# Fitting a nanobody to a ferredoxin

The starting design is a 118-residue nanobody set against a ferredoxin from candidate-phyla bacteria. Every structure and verdict on binding here comes from computation rather than experiment.

Target: MDTEKIKIGKLMIDRNLCIGAASCIAVAPSTFELDPDNKAVLRRKAMPPTSDATARADLEDQGVDDEMLLLAAKSCPTQAIIVYDEEGKQIYP

Starting binder: QVQLVESGGGLVQPGGSLRLSCAASGFTDIIELMNWYRQVPGQGLEWVTSIILSGRAFYADSVKGRFTVSRDNPKSTVSLQMNSLKPEDTGVYYCMAGTDDPPGPNHWGQGTQVTVSS

In silico complex, binder last:
């Protein structure tokens, strides 16, 4: 049907770039939340949220559309959300 | 050359309304995601709203119910209707295009000043 859809392999958040704009939480609330330092972190299955590189399979909500995750990353004013494909290649930014 | 130009800012009384516009030009593809940010005096940059190609919109809690973002894809414009304005809405409002083609820094407009003061 659609072989051109992006397929995300993992996500990471650069805490040094993140300013707590919270747009990613608004776009993808089942995947992103703010930690006590006002930084975006990734929600994980049965594990504490993290900014560290997190495989797509380990994210809490497996039903979220990869296109929406990419849009959440694109909403970030400082490009703090790093997106990788299934081969580990950085595809955003 | 890509360009975003904001307009519609001004001075308004509390409770008033303004409509901002963001005109995009020079982009080779339809912009997937358009964002509004504001620079509030003493508070840094604050996300206001985002709108995707389908017209689905996302809002910061501080503006939800008062602001409405819309887009006109054939004209490559995005509008922000701001109602029930408060002094804390004062700031420079920027539109930003979230695109990765070509890869590089985000594309920002020059900003338009909104002042809400009695």

Numbering is sequential along each chain, without an antibody scheme. The binder's framework residues Y37, L45 and W108 gather around target P77, while W47 covers target A21, S23 and A26. Its CDR loops set L33 and I52 against target L71, and its E32 and D100 form salt bridges with target K74. E32 also lies near the like-charged target E67.

Each step changes the running best, initially this design, and is compared with it.

## The CDR2 and CDR3 contacts

Problem 1. What does F58W do in CDR2?

Solution. It is expected to help, and the change is kept. F58 rests on target V27 and M68, and the larger tryptophan adds A26, plausibly covering this nonpolar patch more fully. Elsewhere, binder D100 loses its salt bridge, but N35 meets target S75, and binder Y37 and T99 gain hydrogen bonds to target S23 and Y92.

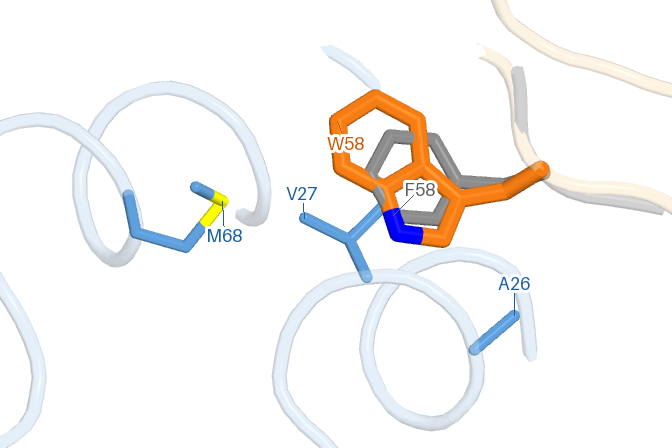
F58W beside target A26, V27 and M68, with the old side chain gray, the new one orange and target residues blue. Throughout, dashed lines are the polar contacts of just the one model drawn; the text follows the consensus of the predictions, so the two can differ.

Problem 2. How does P103Q fare in CDR3?

Solution. This change is expected to hurt and is dropped. Proline grazes target P93, whereas glutamine finds no lasting partner. The contacts just gained by binder N35, Y37 and T99 vanish, suggesting an effect beyond the changed side chain.

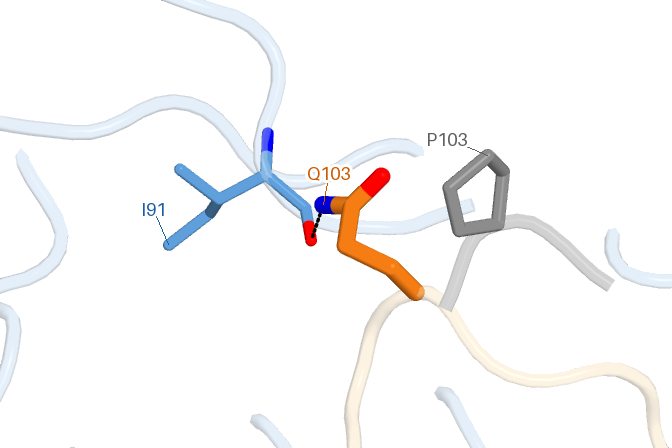
P103Q near target I91, with the old binder laid onto the new pose.

Problem 3. What follows from E32V/P102L?

Solution. The pair is expected to help and joins the running best. E32, by now resting on target L71, becomes a valine that only brushes L71 and K74. P102 lies on target Y92, while leucine reaches the nonpolar I6 and L70. Binder T99 switches its backbone hydrogen bond to target K74, and the step 1 gains at N35 and Y37 lapse. Added hydrophobic contact or removal of an acid could be responsible, since neither change is tested alone.

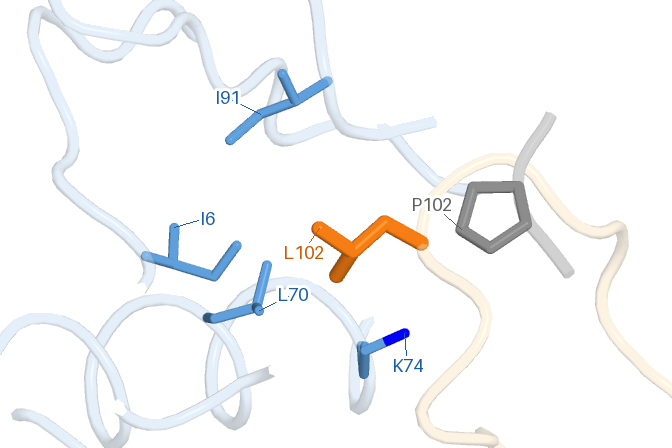
P102L with target I6, L70, K74 and I91, the old binder laid onto the new pose.

Problem 4. What happens with L102F?

Solution. Phenylalanine is expected to hurt, so leucine stays. The ring retains target I6 and L70 and adds K74, to which the residue's backbone also hydrogen-bonds. Binder N106 bonds to K74 too, but T99 loses its own bond there. The contacts do not clearly explain the setback, though a rigid ring may fit less comfortably.

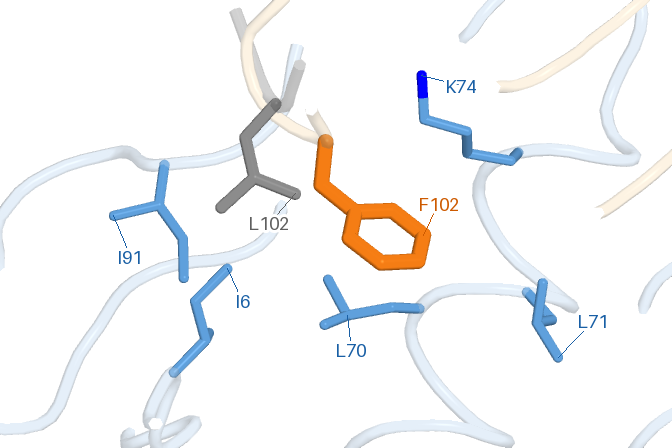
L102F among target I6, L70, L71, K74 and I91.

## Around target L71, K74 and S75

Problem 5. What is the effect of L33I in CDR1?

Solution. Isoleucine is expected to help and is carried forward. Both isomers touch target L71, K74 and S75, but binder N35 now hydrogen-bonds to the K74 backbone and rests on S75. Branching closer to the main chain may let this neighbor settle against the helix.

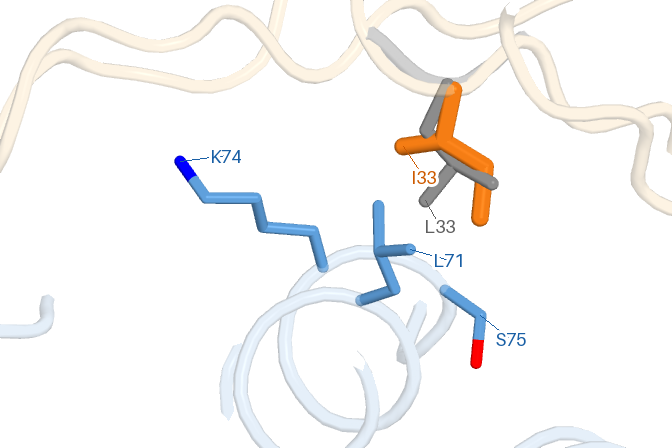
L33I against target L71, K74 and S75.

Problem 6. How does N35D compare?

Solution. It is expected to hurt badly, and N35 remains. Aspartate still touches target S75 but loses the bond to the K74 backbone. Asparagine's amide can donate a hydrogen bond to a backbone carbonyl, while a carboxylate cannot and is costly to bury, which likely explains the loss. Around target P77, binder M96 gains contact and L45 loses it.

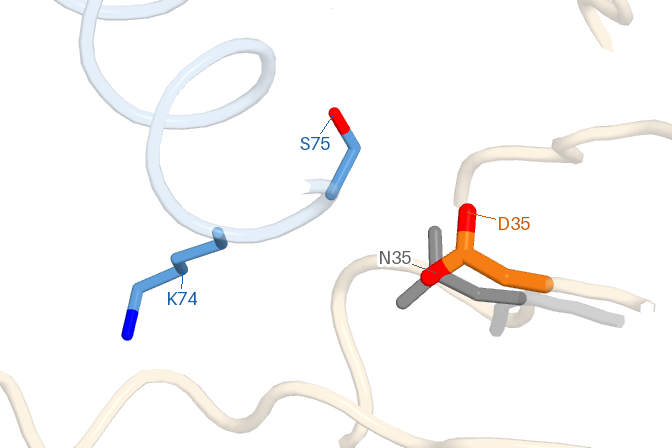
N35D beside target K74 and S75.

Problem 7. What does I33V do?

Solution. Valine is expected to hurt substantially and is set aside. One carbon shorter, it keeps target L71 and K74 but no longer reaches S75, although binder W58 gains a bond to the target's A26 backbone. Branching alone seems insufficient without isoleucine's length.

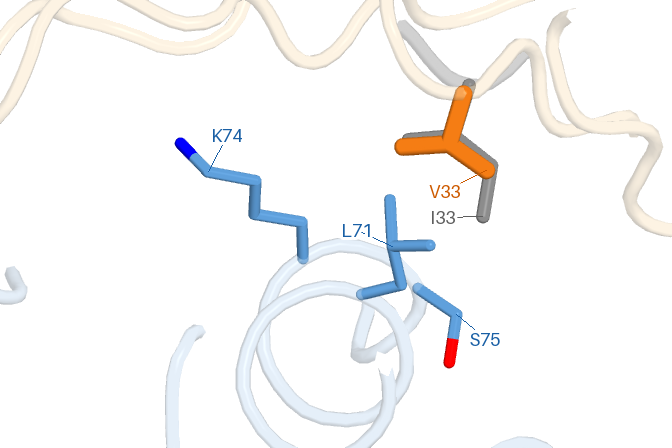
I33V with target L71, K74 and S75.

Problem 8. What comes of combining N35D/L102F?

Solution. Together they are expected to hurt heavily, and neither is kept. D35 again loses the bond to the target's K74 backbone, while F102 adds K74 to leucine's contacts with I6, L70 and Y92. Binder G104 and N106 gain bonds to K74, but T99 loses its bond and I33 leaves target S75. The new bonds apparently cannot offset two changes that each fare poorly alone.

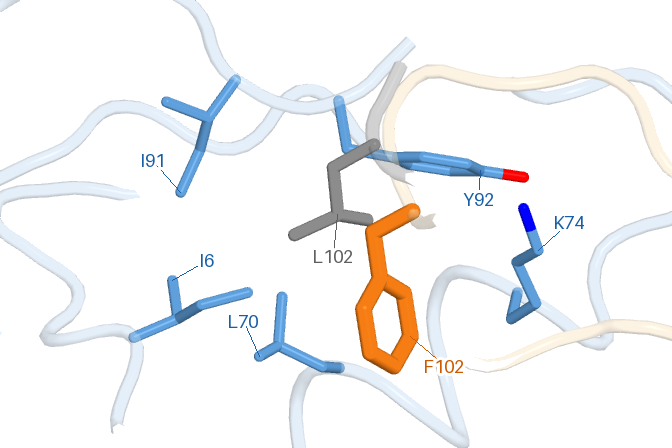
L102F amid target I6, L70, K74, I91 and Y92.

Problem 9. How does the interface respond to I33W?

Solution. Tryptophan is expected to hurt severely, so I33 stays. Isoleucine fits against target L71, K74 and S75, but the variant cannot be placed on the target with confidence. Its contacts are therefore unknown, though the double ring is probably too bulky.

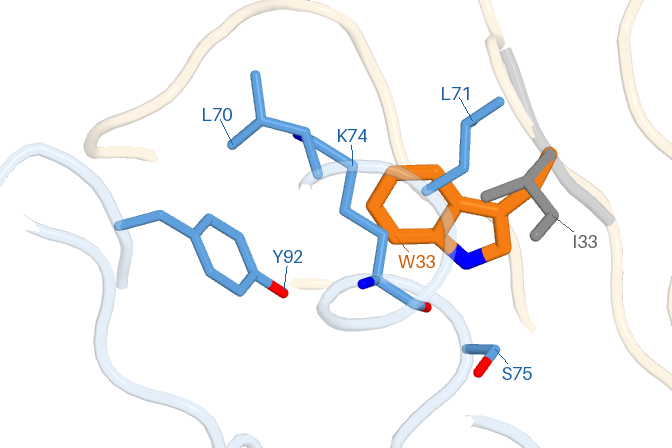
I33W near target L70, L71, K74, S75 and Y92, with the variant laid onto the earlier design's pose.

## Beside target L71 and P93

Problem 10. What does I52V do in CDR2?

Solution. It is expected to make little difference, leaving the running best unchanged. Both side chains touch target L71, so the extra carbon seems dispensable here, unlike at binder position 33.

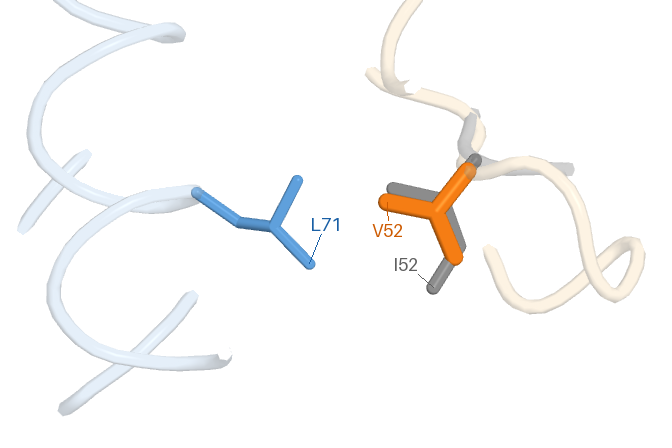
I52V next to target L71.

Problem 11. And P103G?

Solution. Predicted binding is about the same, and proline is retained. Glycine gives up target P93 and binder N35 leaves target S75, while binder L102 picks up target I91. Proline's contact and rigidity appear nonessential, so their loss alone is unlikely to explain step 2.

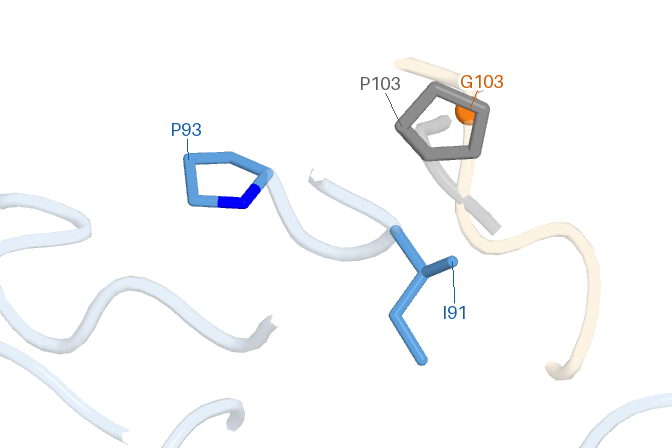
P103G near target I91 and P93.

Problem 12. What results from I52F/P103L?

Solution. This pair is expected to hurt greatly and is discarded. F52 still touches target L71, while position 103 trades target P93 for I6. Despite scattered new contacts, binder I33 loses target L71 and K74, and N35 loses its bond to the K74 backbone. Added bulk may shift the binder off the helix, but neither change can be singled out.

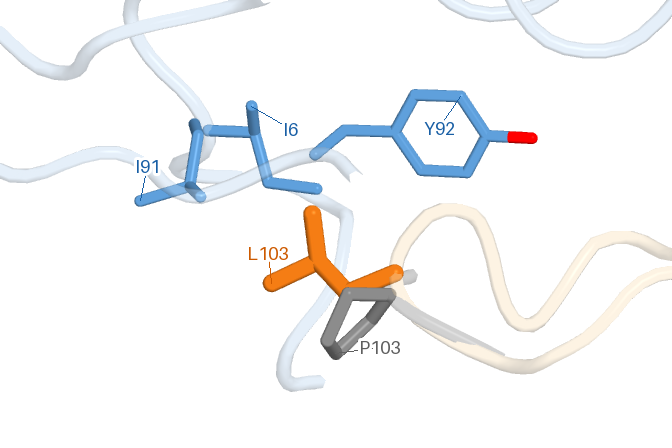
P103L with target I6, I91 and Y92, the old binder laid onto the new pose.

## From the target's P77 loop back to its helices

Problem 13. How does M96Y/G104T fare in CDR3?

Solution. A large loss is predicted, so both changes are dropped. M96 only skims target K74, C76 and P77, whereas tyrosine lies on P77 and bonds to the C76 backbone. G104 lightly touches target Q79 and Y92, and threonine holds no contact. These contacts leave the result unexplained. Tyrosine might crowd the interface, or the loop might need glycine's flexibility.

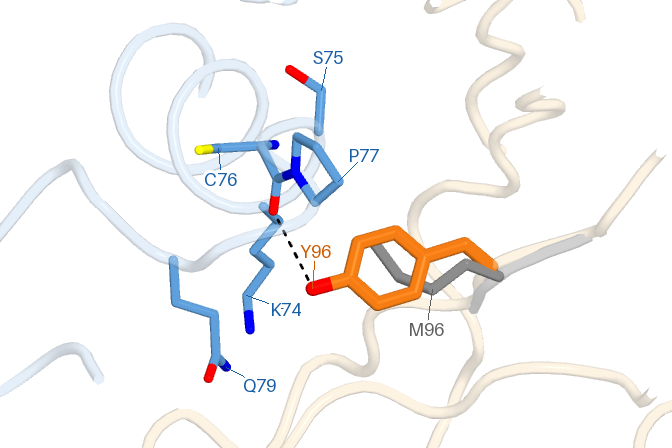
M96Y beside target K74, S75, C76, P77 and Q79.

Problem 14. What is the outcome of I52L/W58F?

Solution. The pair is expected neither to help nor to hurt, and the running best stands. F58 keeps target A26 and V27 but releases M68, which L52 picks up alongside L71. One residue may be covering for the other, though leucine is not tested alone.

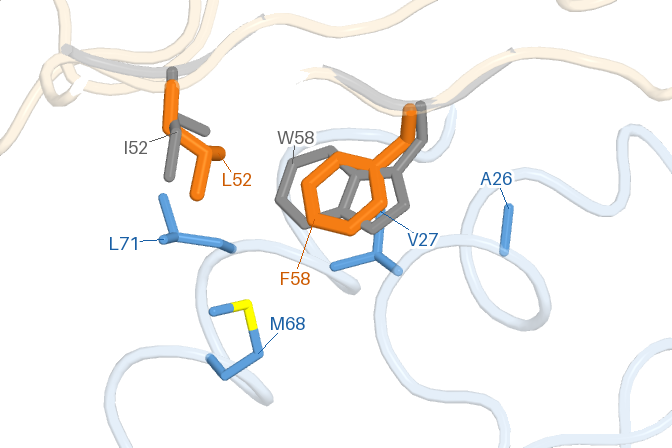
W58F and I52L with target A26, V27, M68 and L71.

Problem 15. What does T99D do?

Solution. Aspartate is expected to hurt, and threonine stays. The backbone bond to target K74 persists, and binder W58 gains one to the target's A26 backbone, so the contacts offer no explanation. Threonine's side chain may help shape CDR3.

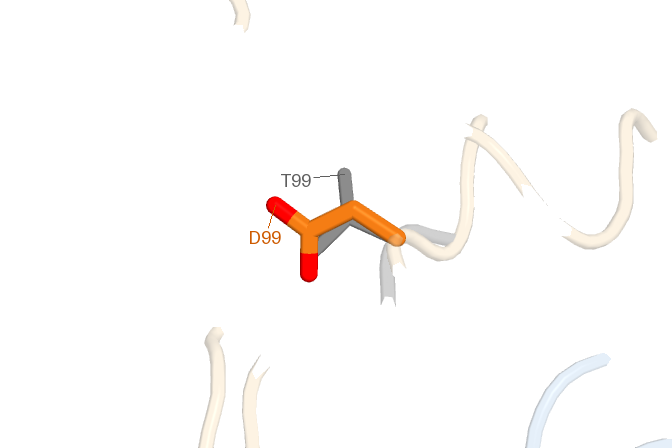
T99D, with no target residue close enough to be drawn.

Problem 16. What about T99A?

Solution. Alanine is expected to hurt considerably and is not kept. Again the backbone bond to target K74 survives. Both replacements remove threonine's hydroxyl and branching next to the backbone, consistent with a role in supporting the loop.

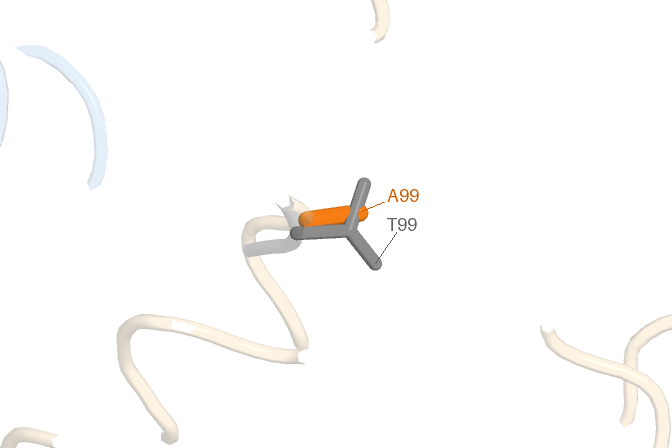
T99A, with no target residue near enough to be shown.

## What this target wants

The overall best design comes from step 5 and carries E32V/L33I/F58W/P102L. It has a confidently modelled interface and is predicted to bind far better than the start.

Best binder: QVQLVESGGGLVQPGGSLRLSCAASGFTDIIVIMNWYRQVPGQGLEWVTSIILSGRAWYADSVKGRFTVSRDNPKSTVSLQMNSLKPEDTGVYYCMAGTDDLPGPNHWGQGTQVTVSS

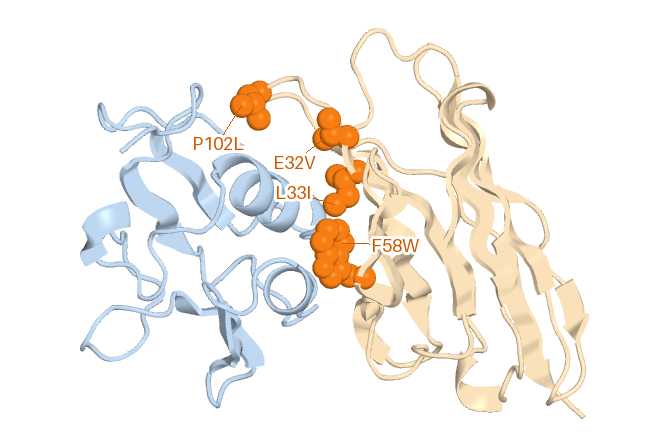
The whole final complex, with the target pale blue, the binder pale orange and side chains that differ from the start as orange spheres.

The predictions favor a close fit against target L71, K74 and S75, with isoleucine at binder position 33 and asparagine's hydrogen-bond donor at 35. In CDR3 they favor threonine at 99 and leucine at 102, facing target I6, L70 and Y92. Valine at 32 is supported only together with that leucine.

Target A26, V27 and M68 suit an aromatic at binder position 58, either tryptophan or phenylalanine paired with L52. Position 52 tolerates isoleucine or valine, and 103 proline or glycine. Binder Y37, L45 and W108 around target P77, and W47 over target A21, S23 and A26, complete the interface but are never varied.

The predictions argue against valine or tryptophan at binder position 33, aspartate at 35 or 99, alanine at 99, phenylalanine at 102 and glutamine at 103, as well as the pairs I52F/P103L and M96Y/G104T.